This site on an ASCH domain-containing protein from a Chloroflexota bacterium presents both kinds of charge at once. Acidic side chains project from a helix, lysines and arginines line a nearby loop, and a short turn offers mostly backbone. A binder has to fit this patchwork while compensating the polar groups it takes out of water.

Target sequence: MTSVTEGSMEKLVLAITAEHADALLDGTRAADHRTSPPAHLPAKAYLAVVGTGTVVGECVLGERSGRTKAGWTLPVTKARRYKRPRPVADFGLQKIPRSFRYV

Starting antibody Fv: VH: QVQLQQSGAELVKPGASVKLSCTPSGFTDDNYSIQWVKQRPEQGLEWIGRIFQSDGSTKYDPKFQGKATITADTSSNTAYLQLSSLTSEDTAVYYCASQQRDVDEIILRVYWGQGTTVTVSS VL: DIEMTQSPSSLGVSVGEKVTMSCKSSQNLSDWNPYENPLAWYQQKPGQSPKLLIYWGSRRSSGVPDRFTGTGSGTDFTLTISSVKAEDLAVYYCQQSYSTVRTFGAGTKLELK

Predicted structure:
């Protein structure tokens, strides 16, 4: 399924390290890897940096495209870094989730 | 069509400072980084640091802490590398390079400027 | 910093020969994903700016001929040129981007015999 519009797409907050967020946002890495991936993909993902309480950018997580020892491969598209980090509360959460949370 | 135009060659004296510029064109947004790389005569490439154009955040190789300062001007889109307390060890070509992931495809785009020669001599 | 060790430092070859060169990192660059290593190869011809050849360990940049192949994972990476052309005379650098502080290897200079 390749025609899901962004307006109908599920949205989630994705817990991520600062280093991993930088890598996804600047193209150093093409994909996110998770052992327990979100059930409803593709999804809009807000990149929440663990330990900071902030969201630094956003992207689209795609359907699972493969499996490795590090977990399922989730392709990333439409990555964008925000001009300023935004508090996770702007996205309806009190704190950054353990892995991800639909919002 | 992305191009990175770097400022002209610099001939400077020891102890001075110099500010090099890197002006990108052909980008449709500011979701990219500008990286700075040093190359001494007949030597390899040394990564200095980078700036994200979108939020101005920087990272440096520790060996350039206190030597290099990377900034950007959002009104002109120009990135800068300032080198302080110049010595003969700073004589080099300095490159800027952009890095951006494609909006729709899973590919990486990297473009290099032509380089700026800095010569530190008495 | 992550150290990147390239070998050999220089290599003499004839047109048409196969060339391999090595890049070893001081720490593992893989996230158990051999297809997405944060390892790039750059080509720099005399008097020119570097040019990206390979990114993510094995993906060719646009316009790079298929005679250039990047392989490897973990700490050991290889650039292969299957049939060298005269235009391939250059210094080849690997670069890791696993860390936010990037590092280059010292380079492998490719020369014609």
């Amino acid at each position: 399924m390749t025609s899901v519009t962004e307006g109908s797409m599920e949205k989630l907050v994705l817990a991520i390290t600062a280093e991993h967020a930088d890598a996804l946002l600047d193209g150093t890495r093409a994909a996110d890897h998770r052992t327990s991936p979100p059930a409803h993909l593709p999804a809009k993902a807000y990149l929440a940096v663990v330990g900071t309480g902030t969201v630094v950018g956003e992207c689209v997580l795609g359907e699972r495209s493969g499996r490795t020892k590090a977990g399922w491969t989730l392709p990333v598209t439409k990555a964008r870094r925000y001009k300023r980090p935004r508090p996770v509360a702007d996205f309806g959460l009190q704190k950054i989730p353990r892995s991800f949370r639909y919002v | 069509q992305v191009q990175l135009q770097q400022s002209g060659a610099e001939l400077v004296k020891p102890g001075a400072s110099v500010k090099l510029s890197c002006t990108p064109s052909g980008f449709t947004d500011d979701n990219y980084s500008i990286q700075w790389v040093k190359q001494r005569p007949e030597q390899g490439l040394e990564w200095i640091g980078r700036i994200f154009q979108s939020d101005g955040s920087t990272k440096y190789d520790p060996k350039f802490q206190g030597k290099a300062t990377i900034t950007a001007d959002t009104s002109s889109n120009t990135a800068y590398l300032q080198l302080s307390s110049l010595t003969s060890e700073d004589t080099a070509v300095y490159y800027c390079a952009s890095q951006q992931r494609d909006v729709d495809e899973i590919i990486l785009r990297v473009y290099w400027g032509q380089g700026t020669t800095v010569t530190v001599s008495s | 910093d992550i150290e990147m060790t390239q070998s050999p430092s220089s290599l003499g070859v004839s047109v048409g020969e196969k060339v391999t060169m090595s890049c070893k990192s001081s720490q593992n660059l893989s996230d158990w994903n051999p297809y997405e290593n944060p390892l790039a190869w750059y080509q720099q011809k005399p008097g020119q700016s570097p040019k990206l050849l390979i990114y993510w360990g094995s993906r060719r940049s646009s316009g790079v001929p298929d005679r250039f192949t990047g392989t490897g994972s973990g700490t050991d990476f290889t650039l292969t040129i299957s049939s060298v052309k005269a235009e391939d005379l250059a210094v080849y650098y690997c670069q890791q981007s696993y860390s936010t502080v990037r590092t280059f290897g010292a380079g492998t200079k490719l020369e014609l015999k």

Heavy- and light-chain residues carry the prefixes H: and L:, target residues carry none, and numbering is sequential along each chain. All structures and binding effects here are computed, not measured, and may be mistaken. Each step makes one or two swaps in the running best and is compared with it.

Step 1 makes the swap L:S99K in CDR-L3, and computed binding goes up. The lysine, like the serine before it, only grazes Glu19. A positive charge near that carboxylate may help, but no salt bridge forms, so the explanation is tentative. Elsewhere, H:Asn31 gains a hydrogen bond to the Ala79 backbone and L:Glu36 loses its contact with Ala30. The swap is carried forward.

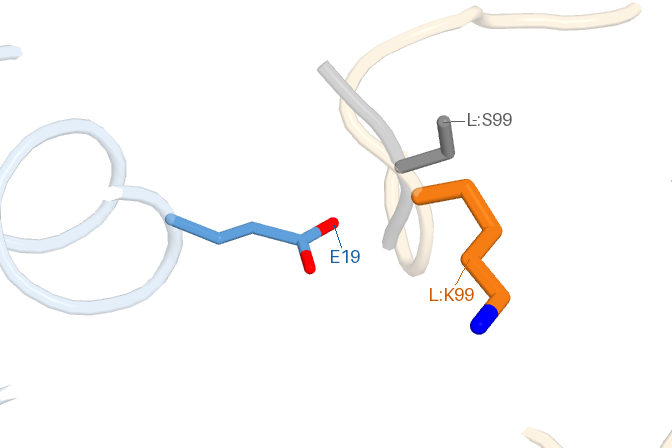
L:S99K near Glu19, with the old side chain in gray, the new one in orange and the target in blue. Only one of the repeated predictions is pictured each time, with dashes for its possible hydrogen bonds; the discussion ignores those that don't recur across predictions.

Step 2 tries L:S97H, also in CDR-L3, which ranks far lower. The serine sits just within reach of Thr28, whereas the histidine rests against it and hydrogen-bonds to its backbone. These added contacts do not explain the loss, though the ring may be too bulky here. L:Ser97 stays.

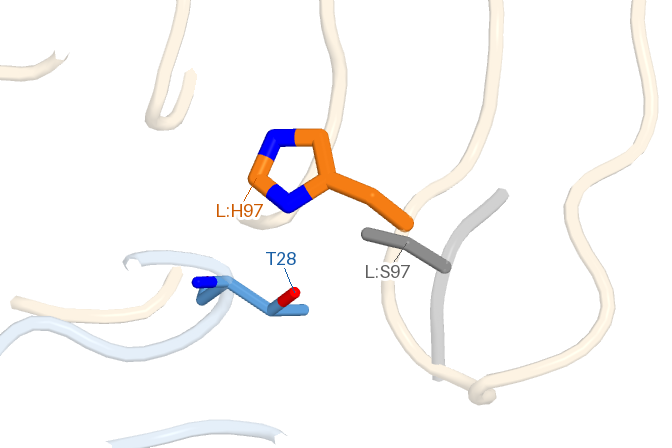
L:S97H beside Thr28.

In step 3, L:E36T in CDR-L1 is predicted to impair binding severely. The glutamate makes only glancing contact with Ala31 and His33, and the threonine settles against Ala30. Meanwhile H:Gln99 and L:Arg102 both lose their hydrogen bonds to Thr28. The cost may lie in that disturbance, or in removing a negative charge near Arg29. The swap is dropped.

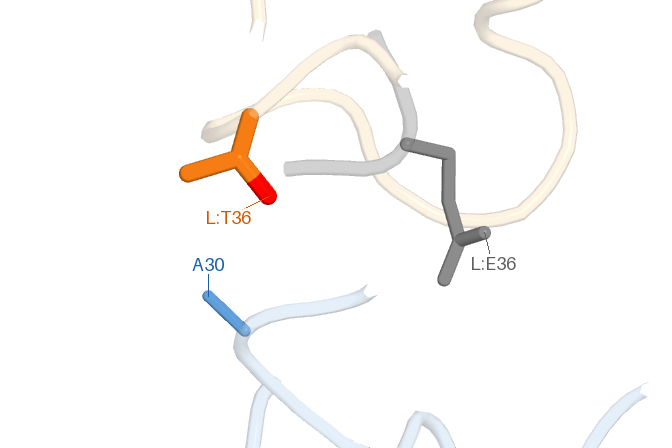
L:E36T beside Ala30, with the old binder laid onto the new pose.

With L:Y35F, step 4 leaves computed binding about level. This CDR-L1 tyrosine only brushes Thr68, and the phenylalanine has no lasting contact with the target, so the hydroxyl appears to contribute little. The running best keeps tyrosine.

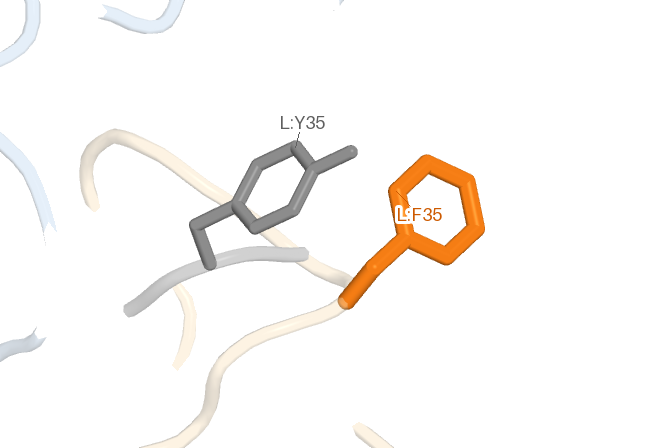
L:Y35F, with the old binder laid onto the new pose and no target residue close enough to draw.

Step 5 reverses a charge in CDR-H2 with H:R50E, which underperforms badly in silico. The arginine forms a salt bridge with Asp22, while the glutamate brings its negative charge close to Asp26. H:Lys59 takes over the pairing with Asp22, but the hydrogen bonds from H:Gln99 and L:Arg102 to Thr28 disappear. Repulsion from the acidic helix is the likely problem, and the arginine is retained.

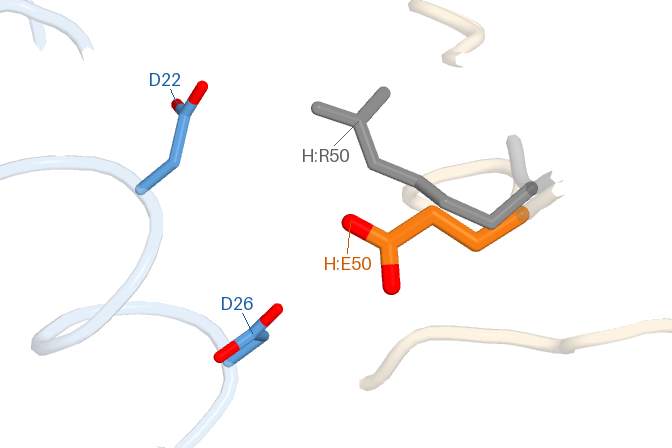
H:R50E with Asp22 and Asp26.

Step 6 introduces H:S33K in CDR-H1, and computed binding goes down sharply. The serine is at the edge of contact with Asp26; the lysine lies against it and forms a salt bridge. That pairing looks favorable and does not account for the result. A long, charged side chain may cost more to accommodate and strip of water than the bridge repays. The swap is discarded.

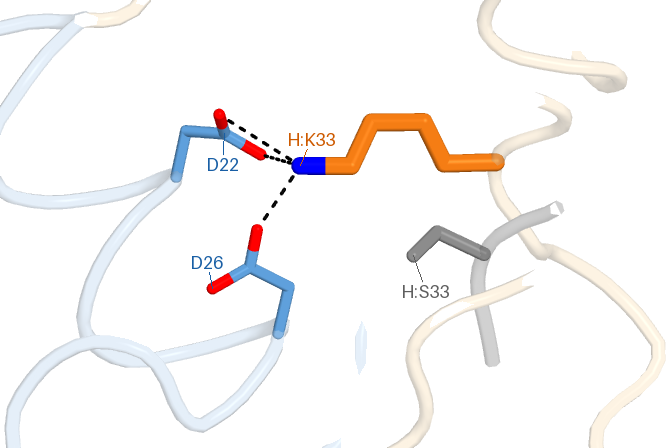
H:S33K with Asp22 and Asp26.

H:D55A, the swap in step 7, ranks much lower. This CDR-H2 aspartate lies against Arg81 and Lys83 and forms a salt bridge with Arg81. With alanine, the complex cannot be modelled with confidence, so the new contacts are unknown. The basic loop plausibly needs the carboxylate, which stays.

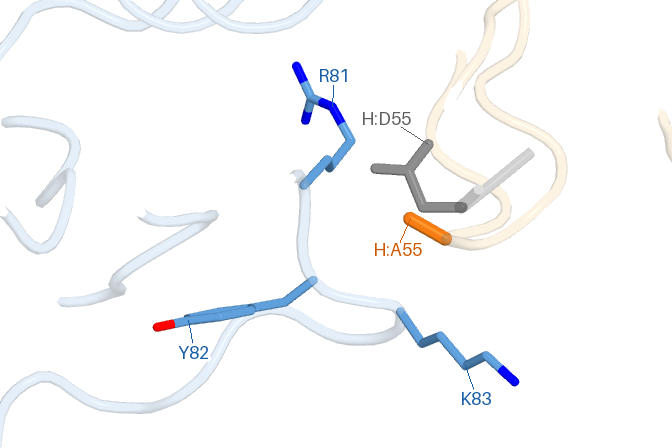
H:D55A with Arg81, Tyr82 and Lys83.

Step 8 combines H:D30N and H:S33N in CDR-H1, and the pair is predicted to impair binding greatly. H:Asn30 touches Arg81 but lacks the aspartate's salt bridge to Lys83, and H:Asp55 also loses contact with that lysine. H:Asn33 adds a hydrogen bond to Asp26. Either the lost charge or the extra bulk at H:33 could be responsible, and neither swap is kept.

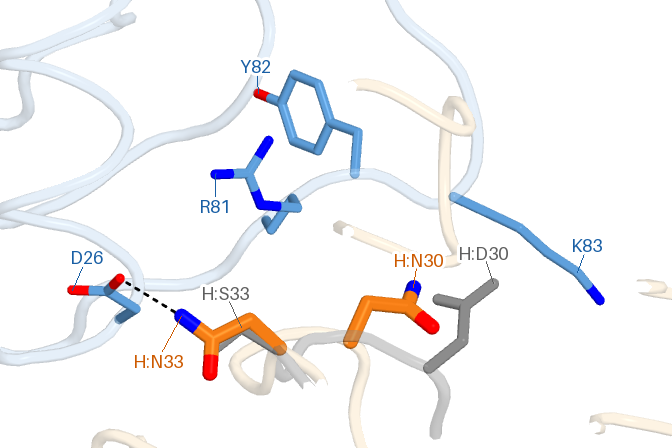
H:D30N and H:S33N with Asp26, Arg81, Tyr82 and Lys83, the old binder laid onto the new pose.

Step 9, H:L108M in CDR-H3, makes little difference in silico. Methionine covers Gly27 as leucine does, although the backbone of L:Thr100 loses its hydrogen bond to Glu19. Glycine leaves the target's main chain exposed, and either nonpolar side chain seems able to lie across it. Leucine remains.

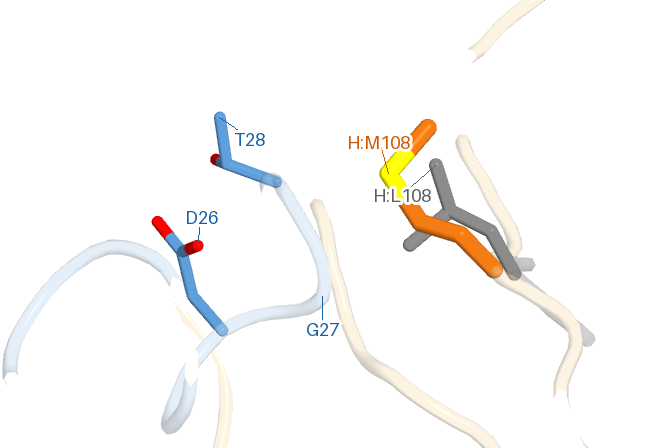
H:L108M with Asp26, Gly27 and Thr28.

Step 10 places L:P38L in CDR-L1 and outperforms the running best in silico. The proline has no consistent target contact in that design, whereas leucine reaches Arg29, whose long aliphatic stem can suit a nonpolar neighbor. H:Ser33 and H:Gln99 also gain hydrogen bonds to Asp26, and H:Arg101 gains one to the Ala30 backbone. The benefit may therefore come from better seating across the interface. The swap is adopted.

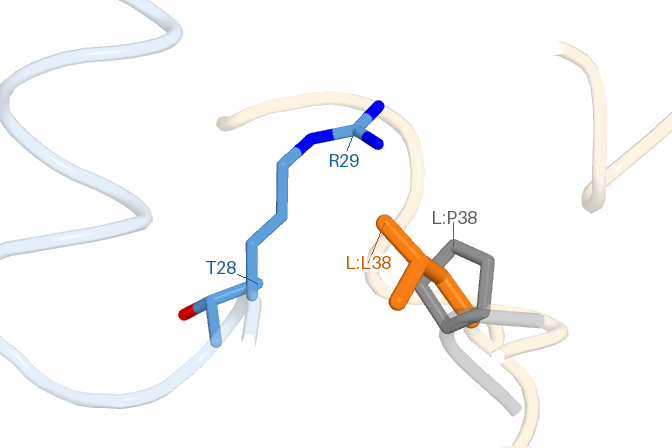
L:P38L with Thr28 and Arg29.

Step 11 pairs H:S54T in CDR-H2 with H:V103Y in CDR-H3, and together they are predicted to improve binding. The serine only skims the basic loop, while threonine, with its extra methyl, fits against Arg81 and Lys83. Tyrosine preserves valine's contact with Lys78 and the main-chain hydrogen bond to it. Elsewhere, H:Ile106 meets Thr77 and L:Asn33 hydrogen-bonds to His33, while H:Asp55 loses touch with Lys83. Closer packing may explain the gain, but neither swap can be credited alone. Both are carried forward.

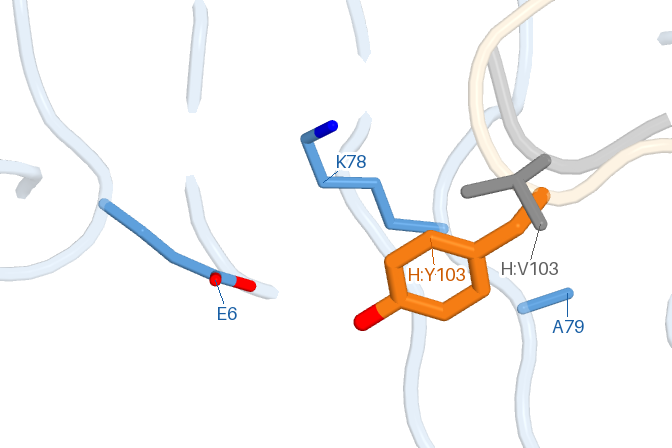
H:V103Y with Glu6, Lys78 and Ala79.

In step 12, H:R101P in CDR-H3 comes with L:E36I, and computed binding goes down steeply. The arginine hydrogen-bonds to the backbone of Leu24, Arg29, Ala30 and Val76; proline has no hydrogen-bond donor and merely rests on Asp26 and Gly27. L:Glu36, which by now has a salt bridge to Arg29 and hydrogen bonds to His33 and the Ala30 backbone, becomes an isoleucine with no persistent contact. Either loss could be costly, and both swaps are rejected.

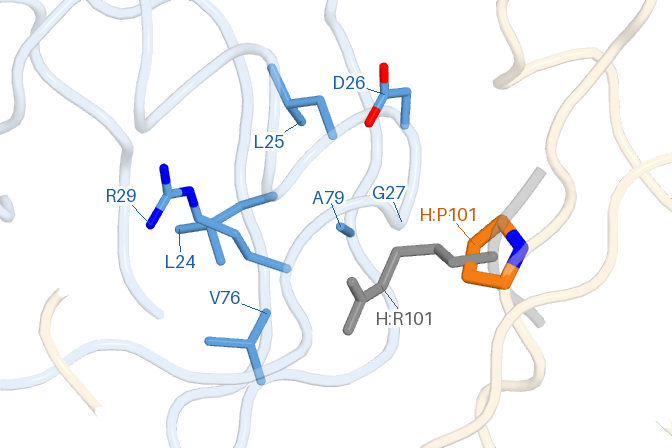
H:R101P with Leu24, Asp26, Gly27, Arg29, Val76 and Ala79.

Step 13 makes H:D55W and H:L108H, a combination that ranks far below the running best. Tryptophan spreads over Val56, Arg81, Lys83, Arg84 and Pro85 and hydrogen-bonds to the backbone of Tyr82 and Lys83, but gives up the Arg81 salt bridge. Histidine still covers Gly27 and adds a hydrogen bond to its backbone. The missing carboxylate would fit the result with H:D55A, though the histidine may share the blame. Neither is kept.

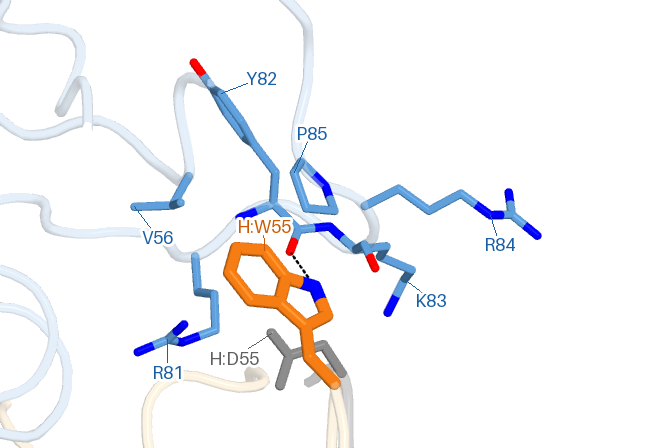
H:D55W with Val56, Arg81, Tyr82, Lys83, Arg84 and Pro85.

For step 14 the swap is H:R50H, which ranks about the same. The salt bridge to Asp22 goes, histidine makes only marginal contact with Asp26, and H:Ser57 picks up a hydrogen bond to Arg81. The bridge thus seems dispensable, suggesting that H:R50E suffers mainly from its negative charge. The running best retains arginine.

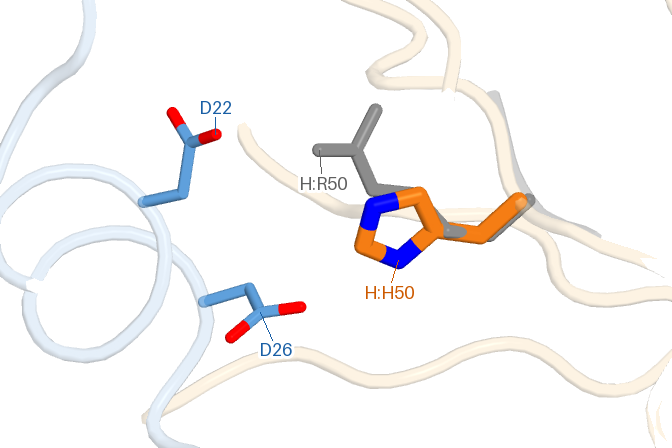
H:R50H with Asp22 and Asp26.

Step 15 tests L:N33L in CDR-L1, with essentially no predicted effect on binding. Asparagine hydrogen-bonds to His33 and Thr73, whereas leucine only brushes Thr68. Those bonds may be worth little more than the ones the same groups can make with water. The swap is not taken up.

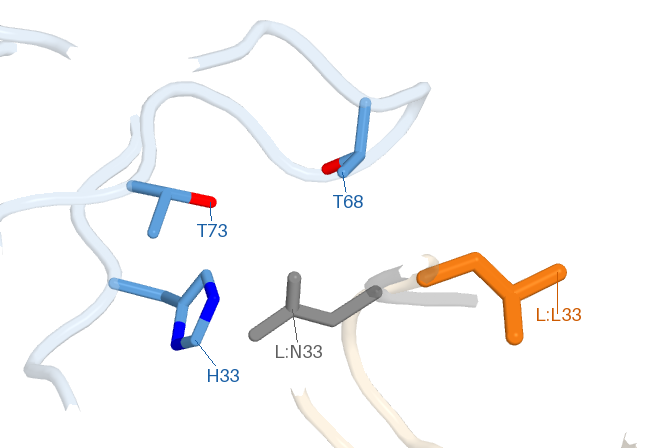
L:N33L with His33, Thr68 and Thr73.

Step 16 removes a side chain with H:L108G and underperforms by a wide margin in silico. Glycine scarcely reaches Gly27, which leucine covers. H:Ser33 loses its hydrogen bond to Asp26, and H:Gln99 its side-chain bonds to Asp26 and Thr28. Since methionine is tolerated, nonpolar bulk here probably both covers the turn and supports neighboring polar contacts. The swap is dropped.

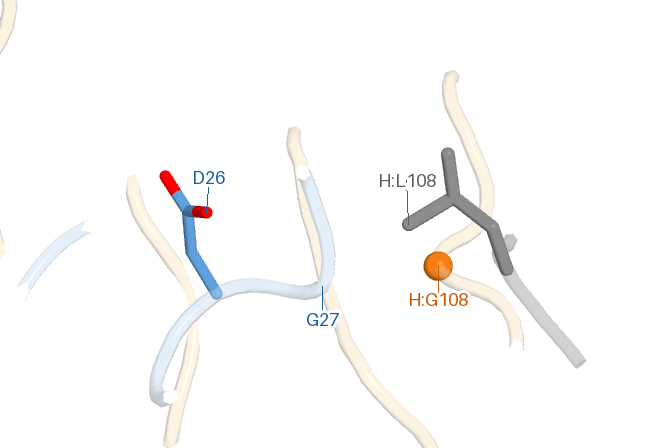
H:L108G with Asp26 and Gly27.

The best design overall is the one from step 11, carrying L:S99K, L:P38L, H:S54T and H:V103Y. It ranks far higher than the start, and its interface is modelled with confidence.

Final sequence: VH: QVQLQQSGAELVKPGASVKLSCTPSGFTDDNYSIQWVKQRPEQGLEWIGRIFQTDGSTKYDPKFQGKATITADTSSNTAYLQLSSLTSEDTAVYYCASQQRDYDEIILRVYWGQGTTVTVSS VL: DIEMTQSPSSLGVSVGEKVTMSCKSSQNLSDWNPYENLLAWYQQKPGQSPKLLIYWGSRRSSGVPDRFTGTGSGTDFTLTISSVKAEDLAVYYCQQSYKTVRTFGAGTKLELK

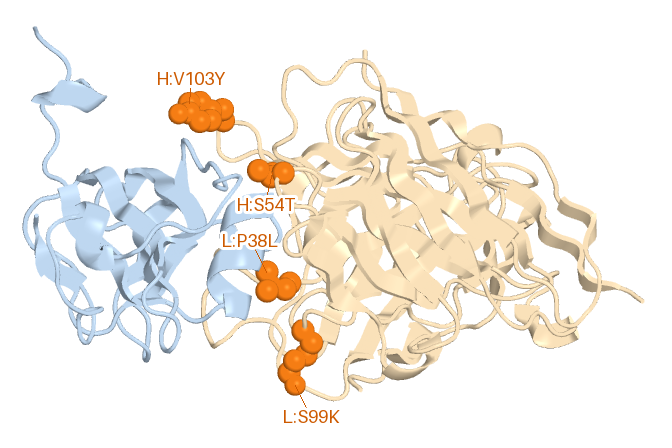
The whole final complex, with the target in pale blue, the binder in pale orange and the side chains that differ from the start as orange spheres.

The predictions favor a binder that grips the stretch from Asp26 to Ala30. H:Arg101 donates hydrogen bonds to the backbone there, though it is only ever replaced alongside another swap, and H:Gln99, L:Trp56 and L:Arg102 add further polar contacts. Gly27 is best covered by leucine or methionine at H:108, while Arg29 suits leucine at L:38 and glutamate at L:36.

On the basic loop, the predictions favor aspartate at H:55 opposite Arg81 and, less certainly, at H:30 opposite Lys83. Threonine at H:54 and tyrosine at H:103 are favored as a pair. Along the acidic helix, lysine is preferred to serine at L:99, and H:50 accepts arginine or histidine. L:Asn33 and L:Tyr35 appear more forgiving.

The changes to avoid are a negative charge at H:50, loss of the acids at H:55 or L:36, removal of the side chain at H:108, and larger residues in place of H:Ser33 or L:Ser97. At those two serines, even a new salt bridge or hydrogen bond comes with much weaker predicted binding.